# Interface swaps in a nanobody against bacterial S-adenosylmethionine decarboxylase

The target, S-adenosylmethionine decarboxylase: MTHDAADFRGVPGSLLRDQAALSGLLIAAAGAAGLTTVEPPVMRLLPRGGLVIVLLLDLGHVALHTVPDEGVLAFDLLVSASKDARKAIEVVTRRLNLRPARATHGDRG

The starting nanobody: QVQLVESGGGLVQAGGSLRLSCAASGFTSDNYLMNWFRRAPGKEREFVAAIAVGDGDTFYTDSVQGRFTISRDHAKNTVSLQMNSLRPEDTAVYYCAATDLGSYPSNAYWGQGTRVTVSA

Backbone model:
Amino acid sequence: MTHDAADFRGVPGSLLRDQAALSGLLIAAAGAAGLTTVEPPVMRLLPRGGLVIVLLLDLGHVALHTVPDEGVLAFDLLVSASKDARKAIEVVTRRLNLRPARATHGDRG
Amino acid sequence: QVQLVESGGGLVQAGGSLRLSCAASGFTSDNYLMNWFRRAPGKEREFVAAIAVGDGDTFYTDSVQGRFTISRDHAKNTVSLQMNSLRPEDTAVYYCAATDLGSYPSNAYWGQGTRVTVSA
């Protein structure tokens, strides 16, 4: 399994509160990595309008957390090593029009 | 109690159109996301389209972009999927699904599905 994480700063607060747009972002990112969304997103509201969104995939999961007051989106992907998780990060980078302030990649298991 | 009931499935020839409907009831708030998923024979369920009930934002999986349109009728509390230019690979059981954001954690609800068959 591989784990990929990316932190984005300077994200508009209105986007960081937008459940539908962020769900679509996760679905598109997973699809780019060759992963299939198999259930509707699971969401929680955090203090001050932040969101936790988790998306179950055929070969793993993807999640994000937002901190709207800080302009922060944290993205997290744990999937089969047979898939190219970098393509997911590329979609998020392009749709946010922001480079990650921090990104990590590692083997798990 | 949340209930989702799909209708409008059937047999259609390639290039044809169908309109699916999902009647939703029992939500405790107006804050929910409505989805269509589909499951083709021998494959896993996959996302097709979604609409946010509040602001009406929509999004689609790439394979249906430009051919399918999701919409909501506020008066009837229904969500529809207009499927145009149908292809044999669109053959599947189509499921309406919802995330109710008025509960903690959010719950997912599913309809029973409606079968769509696209013949060559």

The site comprised a target helix running from Gln19 to Gly31, a loop from Thr36 to Pro41 and a strand from Val42 to Leu45. The binder's framework residues Phe37, Phe47 and Trp110 covered the loop, its CDR2 faced the helix, and its CDR3 lay along the strand. Numbering is sequential along each chain and follows no antibody scheme.

All structures and effects here were computed by modelling and comparing complexes, and none was measured. Each mutant was built on the best design so far, the baseline, and judged against it.

## p.Leu33Met + p.Phe59Tyr

Binder Leu33 in CDR1 rested on target Pro41, and binder Phe59 in CDR2 lay against target Ala20 and Gly24. The model estimated that swapping them for methionine and tyrosine diminished binding. It could not place this mutant reliably, so there were no new contacts to interpret, and the starting design remained the baseline.

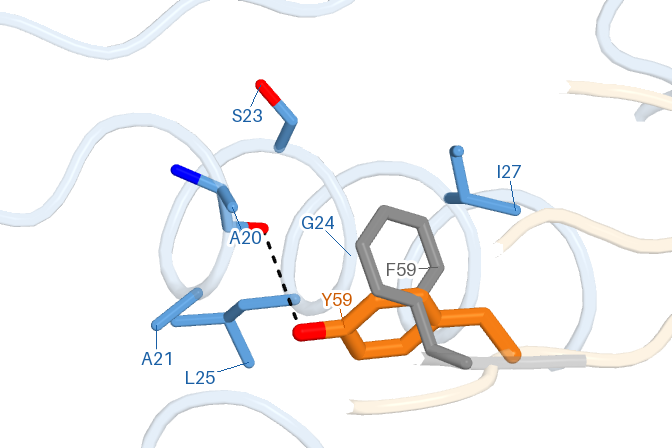
The p.Phe59Tyr swap beside target Ala20, Gly24 and Ile27, with the old side chain gray, the new one orange and target residues blue. Here and below, any dashes link polar atoms that lie close in one sampled model; the text follows the consensus of the predictions, so the two can differ.

## p.Ser106Val + p.Ala108Glu

In CDR3, Ser106 paired backbone to backbone with target Met43, nestled against it and made a further hydrogen bond to its main chain. Binder Ala108 touched target Pro40. With valine and glutamate in their places, predicted affinity fell sharply.

No dependable pose emerged, and both swaps were dropped. Valine lacks serine's hydroxyl, and glutamate would put charge near a nonpolar ring, so either could have been responsible.

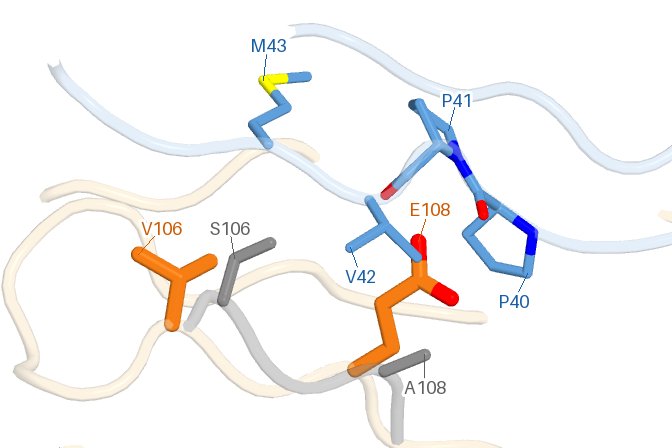
The p.Ser106Val + p.Ala108Glu mutant laid onto the earlier design's pose, beside target Pro40 to Met43.

## p.Asn107Arg + p.Ala108Asn

Arginine replaced CDR3 Asn107, which had no persistent partner, and asparagine replaced the alanine on target Pro40. The prediction was that binding went up, and this mutant became the baseline.

Binder Asn108 kept the proline contact and added a hydrogen bond to the backbone of target Pro41, while framework Glu44 left target Asp58. Since the arginine found no steady partner, the new bond was a plausible contributor, though the swaps were not separated.

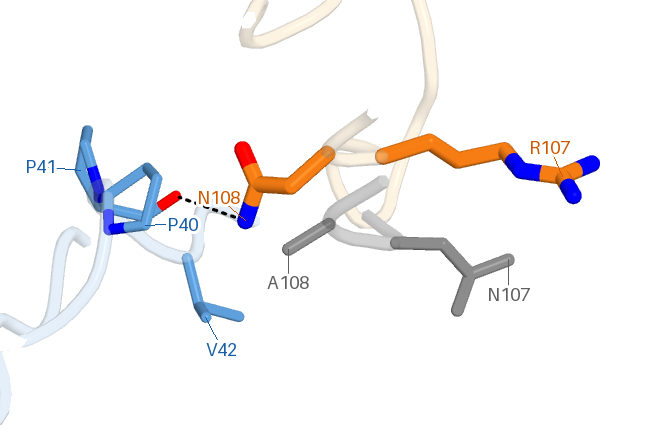
The p.Asn107Arg + p.Ala108Asn swaps with target Pro40, Pro41 and Val42.

## p.Gly102Ser + p.Pro105Glu

In CDR3, Gly102 made no lasting contact and Pro105 leaned on target Arg44. Given serine and glutamate there, the binder was expected to bind far better, and both were carried forward.

Binder Glu105 still lay against target Arg44 and now formed a salt bridge with it, while the serine stayed unengaged. Binder Tyr104 traded a hydrogen bond to target Gln19 for backbone pairing with target Leu45. Charge complementarity probably helped, and removing proline may have freed the loop to follow the strand further.

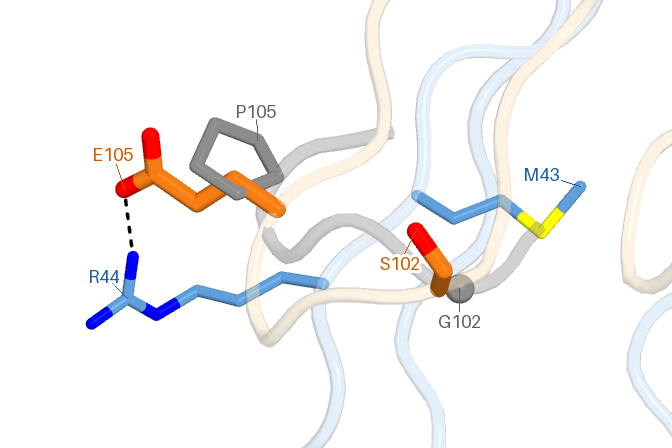
The p.Gly102Ser + p.Pro105Glu swaps with target Met43 and Arg44.

## p.Glu105Met + p.Ser106Tyr

Methionine replaced the glutamate bridging to target Arg44, and tyrosine the serine bonded to target Met43. The model estimated a large loss of binding, and the baseline stood.

Binder Met105 only grazed target Met43, and binder Tyr106 lay on target Val42 and Met43 without serine's hydrogen bonds. Binder Asn108 also lost its bond to target Pro41. Added bulk apparently could not replace the polar contacts along the strand.

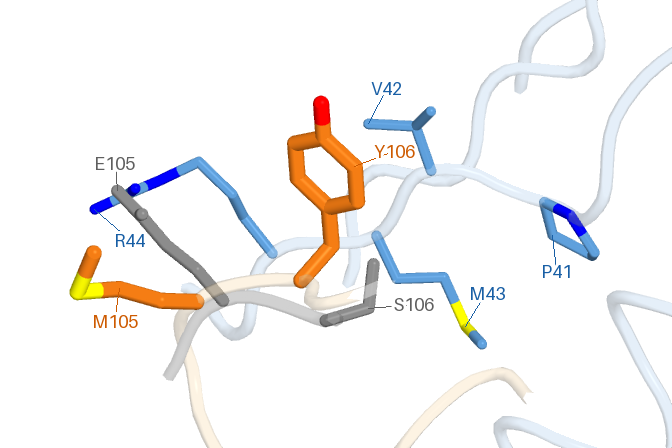
The p.Glu105Met + p.Ser106Tyr swaps along target Pro41 to Arg44.

## p.Thr99Val + p.Ser106Gln

Thr99 in CDR3 brushed target Pro40, Pro41 and Met43, while binder Ser106 held the strand. For the valine and glutamine mutant, predicted affinity fell far below the baseline.

The valine settled on target Met43, but the glutamine contacted target Val42 and lacked serine's bonds. The pairing with target Leu45 and the bridge to target Arg44 went too, suggesting that a longer side chain at binder position 106 displaced the neighbouring stretch of CDR3.

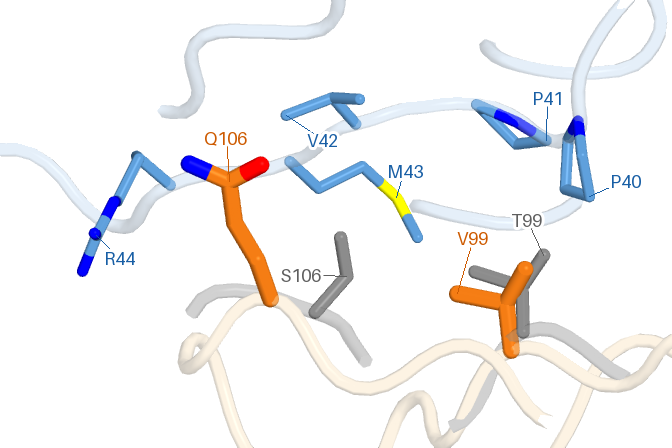
The p.Thr99Val + p.Ser106Gln swaps beside target Pro40 to Arg44.

## p.Asn31Asp + p.Phe59Tyr

CDR1 Asn31, which skimmed target Gln19, became aspartate, and binder Phe59, over target Gly24, became tyrosine. The computed call was that binding went down, so neither was kept.

The aspartate had no stable contact. The tyrosine stayed on target Gly24 and hydrogen-bonded to the backbone of target Ala20. That bond may not have repaid the cost of stripping water from the hydroxyl, although tyrosine was never tested alone.

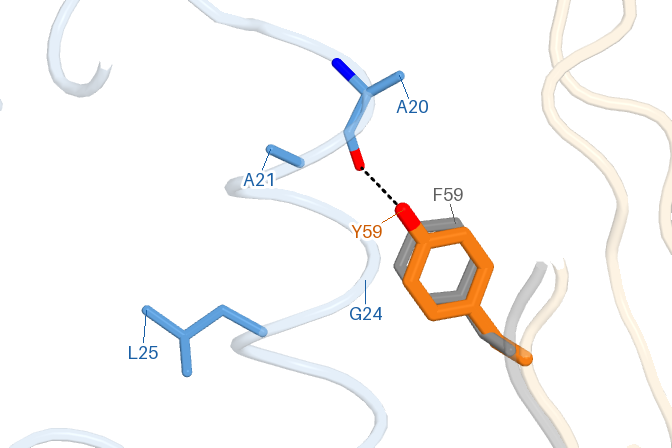
The p.Phe59Tyr swap against target Ala20, Ala21, Gly24 and Leu25.

## p.Thr99His + p.Glu105Ser

Binder Thr99 lightly touched target Pro40, Pro41 and Met43, and binder Glu105 paired with target Arg44. Given histidine and serine instead, the nanobody was expected to bind far worse, and the mutant was set aside.

Its pose was too uncertain to read. Serine cannot form the salt bridge, and histidine may have crowded the interface.

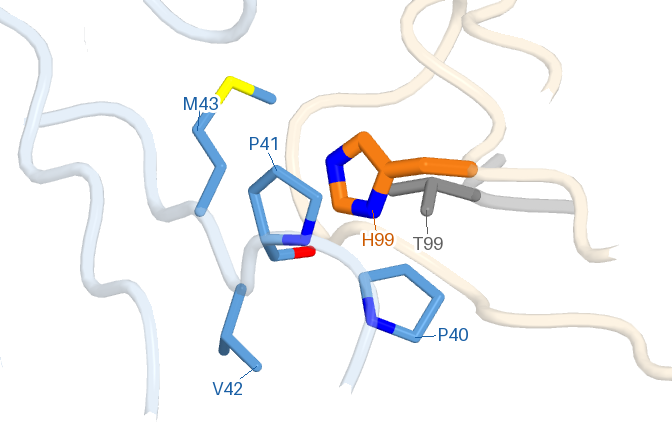
The p.Thr99His swap near target Pro40 to Met43.

## p.Phe59Gly + p.Asn108Tyr

Glycine replaced the binder's ring over target Gly24, and tyrosine replaced the asparagine that touched target Pro40 and bonded to target Pro41. The model estimated that binding was greatly diminished, leaving the baseline unchanged.

This complex also lacked a trustworthy pose. Losing the aromatic cover on the helix was a reasonable suspect, but so was the extra bulk beside the prolines.

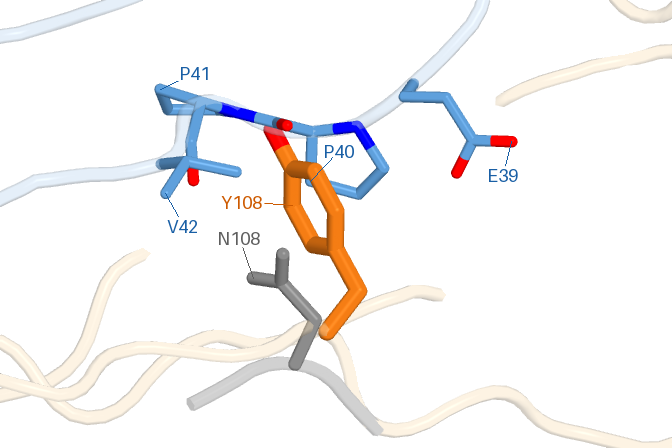
The p.Asn108Tyr swap, with the mutant laid onto the earlier design's pose, beside target Glu39 to Val42.

## p.Leu101Asn + p.Glu105Leu

CDR3 Leu101 sat against target Gln19 and Met43, and binder Glu105 bridged to target Arg44. With asparagine and leucine respectively, predicted affinity dropped steeply, and both were rejected.

The asparagine kept both neighbours and hydrogen-bonded to target Gln19. The new leucine touched target Arg44 but could not pair with its charge, and binder Asn108 lost its hydrogen bond. The missing salt bridge seemed the likeliest cause.

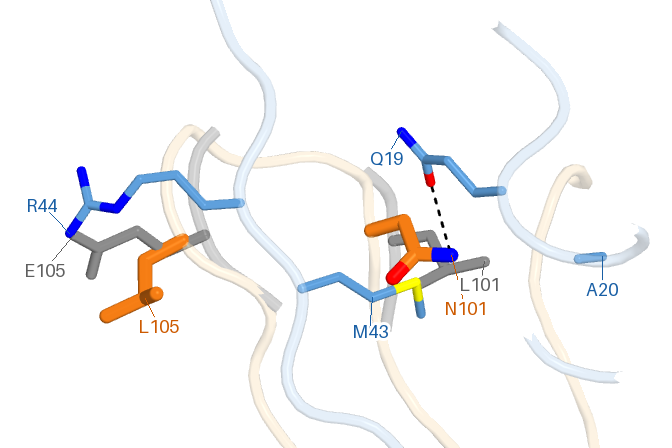
The p.Leu101Asn + p.Glu105Leu swaps with target Gln19, Met43 and Arg44.

## p.Ala52Val + p.Leu101Ser

CDR2 Ala52, just reaching target Ala20, became valine, and binder Leu101, on target Gln19 and Met43, became serine. Predicted binding was about flat, so the baseline was retained.

The valine pressed on target Ala20 and the serine bonded to target Gln19. Binder Leu33 gained target Ser23 and Gly24, and binder Phe59 gained target Ala28. However, binder Ser106 lost its backbone pairing and binder Asn108 its hydrogen bond, so gains on the helix may have offset losses along CDR3.

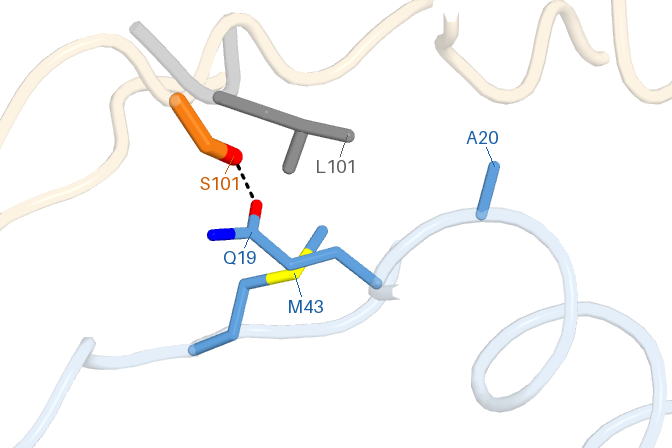
The p.Leu101Ser swap among target Gln19, Ala20 and Met43.

## p.Asp55Lys + p.Tyr104Glu

CDR2 Asp55 sat near the like charge of target Asp18, while binder Tyr104 lay on target Leu45 and paired with its backbone. Given lysine and glutamate, the binder was expected to bind better, and this became the baseline.

The lysine formed a salt bridge with target Asp18, and the glutamate preserved tyrosine's contacts. Turning repulsion into attraction probably helped. Binder Asn108 lost its bond to target Pro41, which was evidently dispensable here.

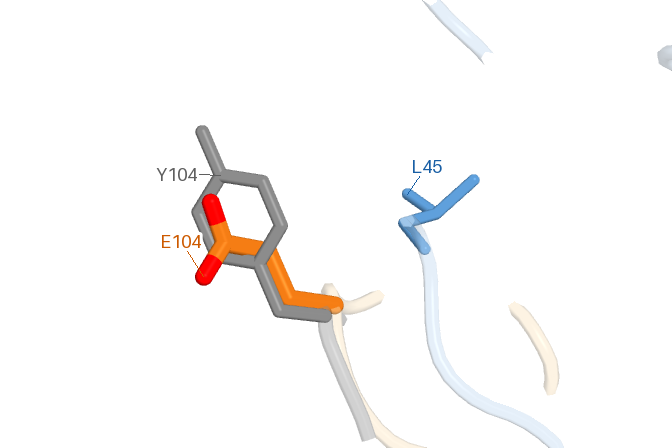
The p.Tyr104Glu swap beside target Leu45.

## p.Ser29Leu + p.Gly54Arg + p.Asp57Glu

Ser29 in CDR1 and Gly54 and Asp57 in CDR2 had no consistent target contacts. The model estimated that swapping them for leucine, arginine and glutamate weakened binding, and none was kept.

Only the glutamate reached the target, glancing off its Ala21, while binder Glu104 stopped resting on target Leu45. These small changes did not clearly explain the loss.

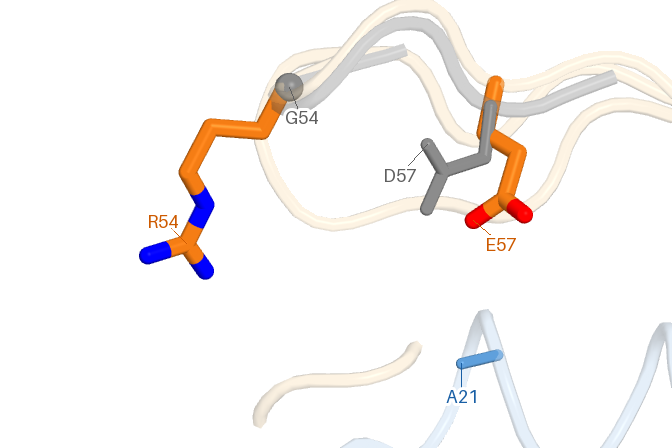
The p.Gly54Arg and p.Asp57Glu swaps with target Ala21.

## p.Leu101Val + p.Glu104Asp + p.Asn108Thr

Binder Leu101 now touched target Gln19, Ala20 and Met43, binder Glu104 lay along target Leu45, and binder Asn108 met target Pro40. With valine, aspartate and threonine there, predicted affinity fell far below the baseline.

The valine no longer reached target Ala20, the aspartate kept only the backbone pairing, and the threonine stayed on the proline. Shortening these side chains together may have loosened the fit.

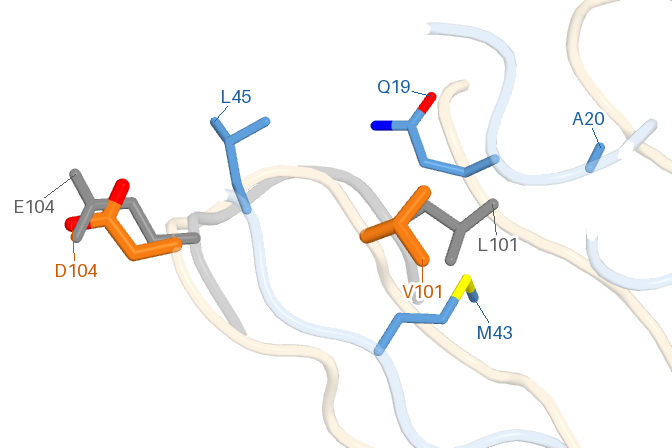
The p.Leu101Val and p.Glu104Asp swaps with target Gln19, Ala20, Met43 and Leu45.

## p.Leu33Phe + p.Ser106Leu

Phenylalanine replaced binder Leu33, which touched target Ala20 and Pro41, and leucine replaced the serine bonded to target Met43. The prediction put binding sharply down, and the baseline held.

The ring added target Ser23 and Ile27, and binder Thr99 closed on target Met43. Binder Leu106 touched target Met43 and Arg44 but made no hydrogen bonds, while binder Glu104 lost its backbone pairing and binder Glu105 no longer lay against the arginine. Disrupted strand pairing probably outweighed the extra nonpolar contact.

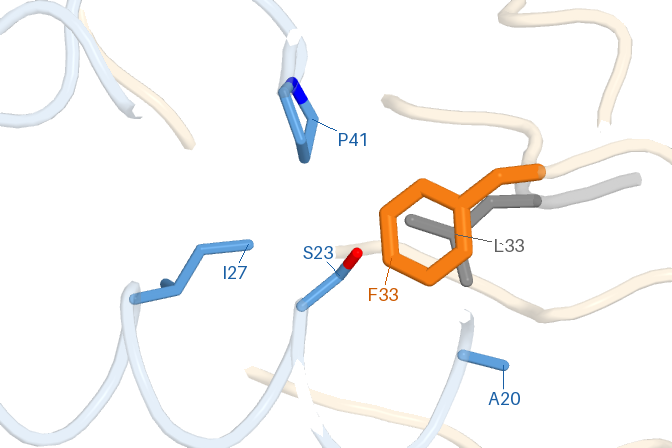
The p.Leu33Phe swap among target Ala20, Ser23, Ile27 and Pro41.

## p.Lys55Asp + p.Glu105Arg

Binder Lys55 and Glu105 formed salt bridges with target Asp18 and Arg44 respectively. With both charges reversed, to aspartate and arginine, the nanobody was expected to bind worse, and the swaps were discarded.

The aspartate had no steady partner, and the arginine lay against target Arg44, like charge beside like. Lost complementarity was the natural reading, though it could not be apportioned between the sites.

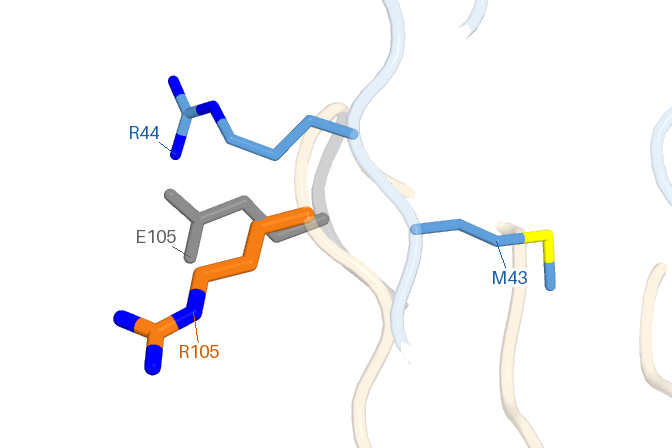
The p.Glu105Arg swap beside target Met43 and Arg44.

## p.Leu101Phe + p.Asn108Phe

Phenylalanine replaced both binder Leu101, on target Gln19, Ala20 and Met43, and binder Asn108, on target Pro40. The model estimated reduced binding, so the baseline stayed.

The first ring kept leucine's partners, and the second spread over target Pro40, Pro41 and Val42. The contacts, broader than before, did not account for the result.

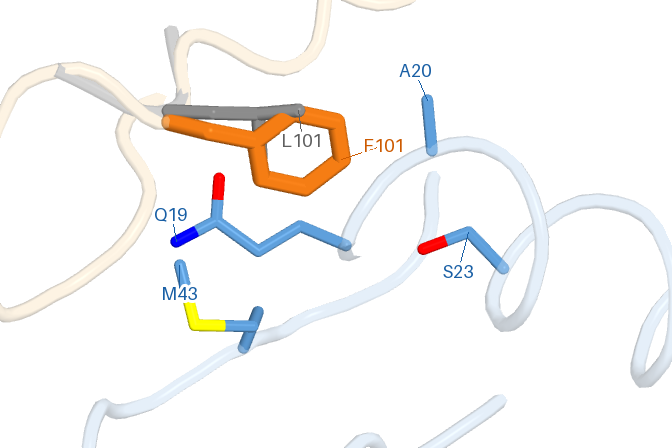
The p.Leu101Phe swap among target Gln19, Ala20, Ser23 and Met43.

## p.Ala52Leu + p.Lys55Ser + p.Ser103Gly

Binder Ala52 and Ser103 only brushed target Ala20 and Leu45 respectively, while binder Lys55 bridged to target Asp18. With leucine at 52, serine at 55 and glycine at 103, predicted affinity rose, and the mutant became the baseline.

The leucine seated on target Ala20, binder Leu33 gained target Ile27, and binder Phe59 gained target Ile27 and Ala28. The glycine skimmed target Gln19, Met43 and Leu45, and the serine had no lasting contact. A closer fit on the helix plausibly outweighed the lost salt bridge, although no swap was isolated.

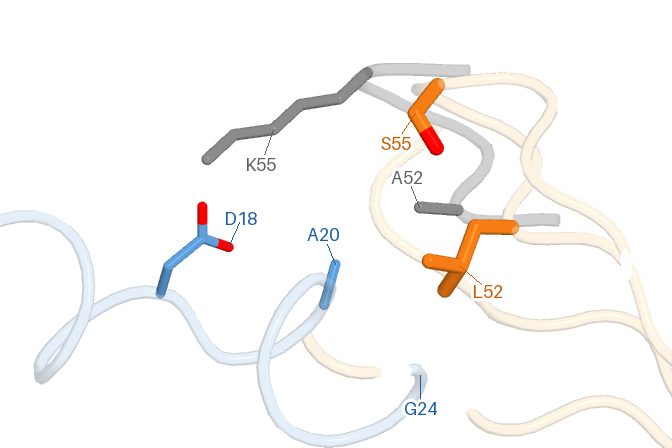
The p.Ala52Leu and p.Lys55Ser swaps with target Asp18, Ala20 and Gly24.

## The final design and what the target favored

That last mutant was the overall best, with a confidently modelled interface and far better predicted binding than the start. It carried p.Ala52Leu + p.Asp55Ser + p.Gly102Ser + p.Ser103Gly + p.Tyr104Glu + p.Pro105Glu + p.Asn107Arg + p.Ala108Asn.

The final sequence: QVQLVESGGGLVQAGGSLRLSCAASGFTSDNYLMNWFRRAPGKEREFVAAILVGSGDTFYTDSVQGRFTISRDHAKNTVSLQMNSLRPEDTAVYYCAATDLSGEESRNYWGQGTRVTVSA

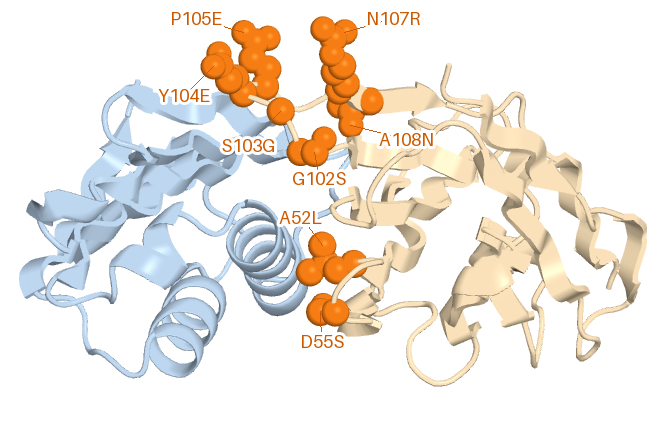
The whole final complex, with the target pale blue, the binder pale orange and side chains that differ from the start as orange spheres.

The predictions favored a CDR3 paired with the target strand, with a small, hydrogen-bonding Ser106 at target Met43, an acidic Glu105 against target Arg44, and the backbone of position 104 on target Leu45. On the helix they favored nonpolar cover from binder Leu33, Leu52, Phe59 and Leu101. The target loop was held by binder Asn108 and the unvaried framework aromatics Phe37, Phe47 and Trp110, with binder Arg45 bridging to target Glu39.

Because swaps always came in groups, the cautions are inferences. Every mutant that enlarged binder Ser106 or replaced binder Glu105 or Phe59 was predicted to bind worse, as were those with an aromatic ring at binder position 108. Near target Asp18, the favored designs did without an acid at binder position 55, but did not need a salt bridge there.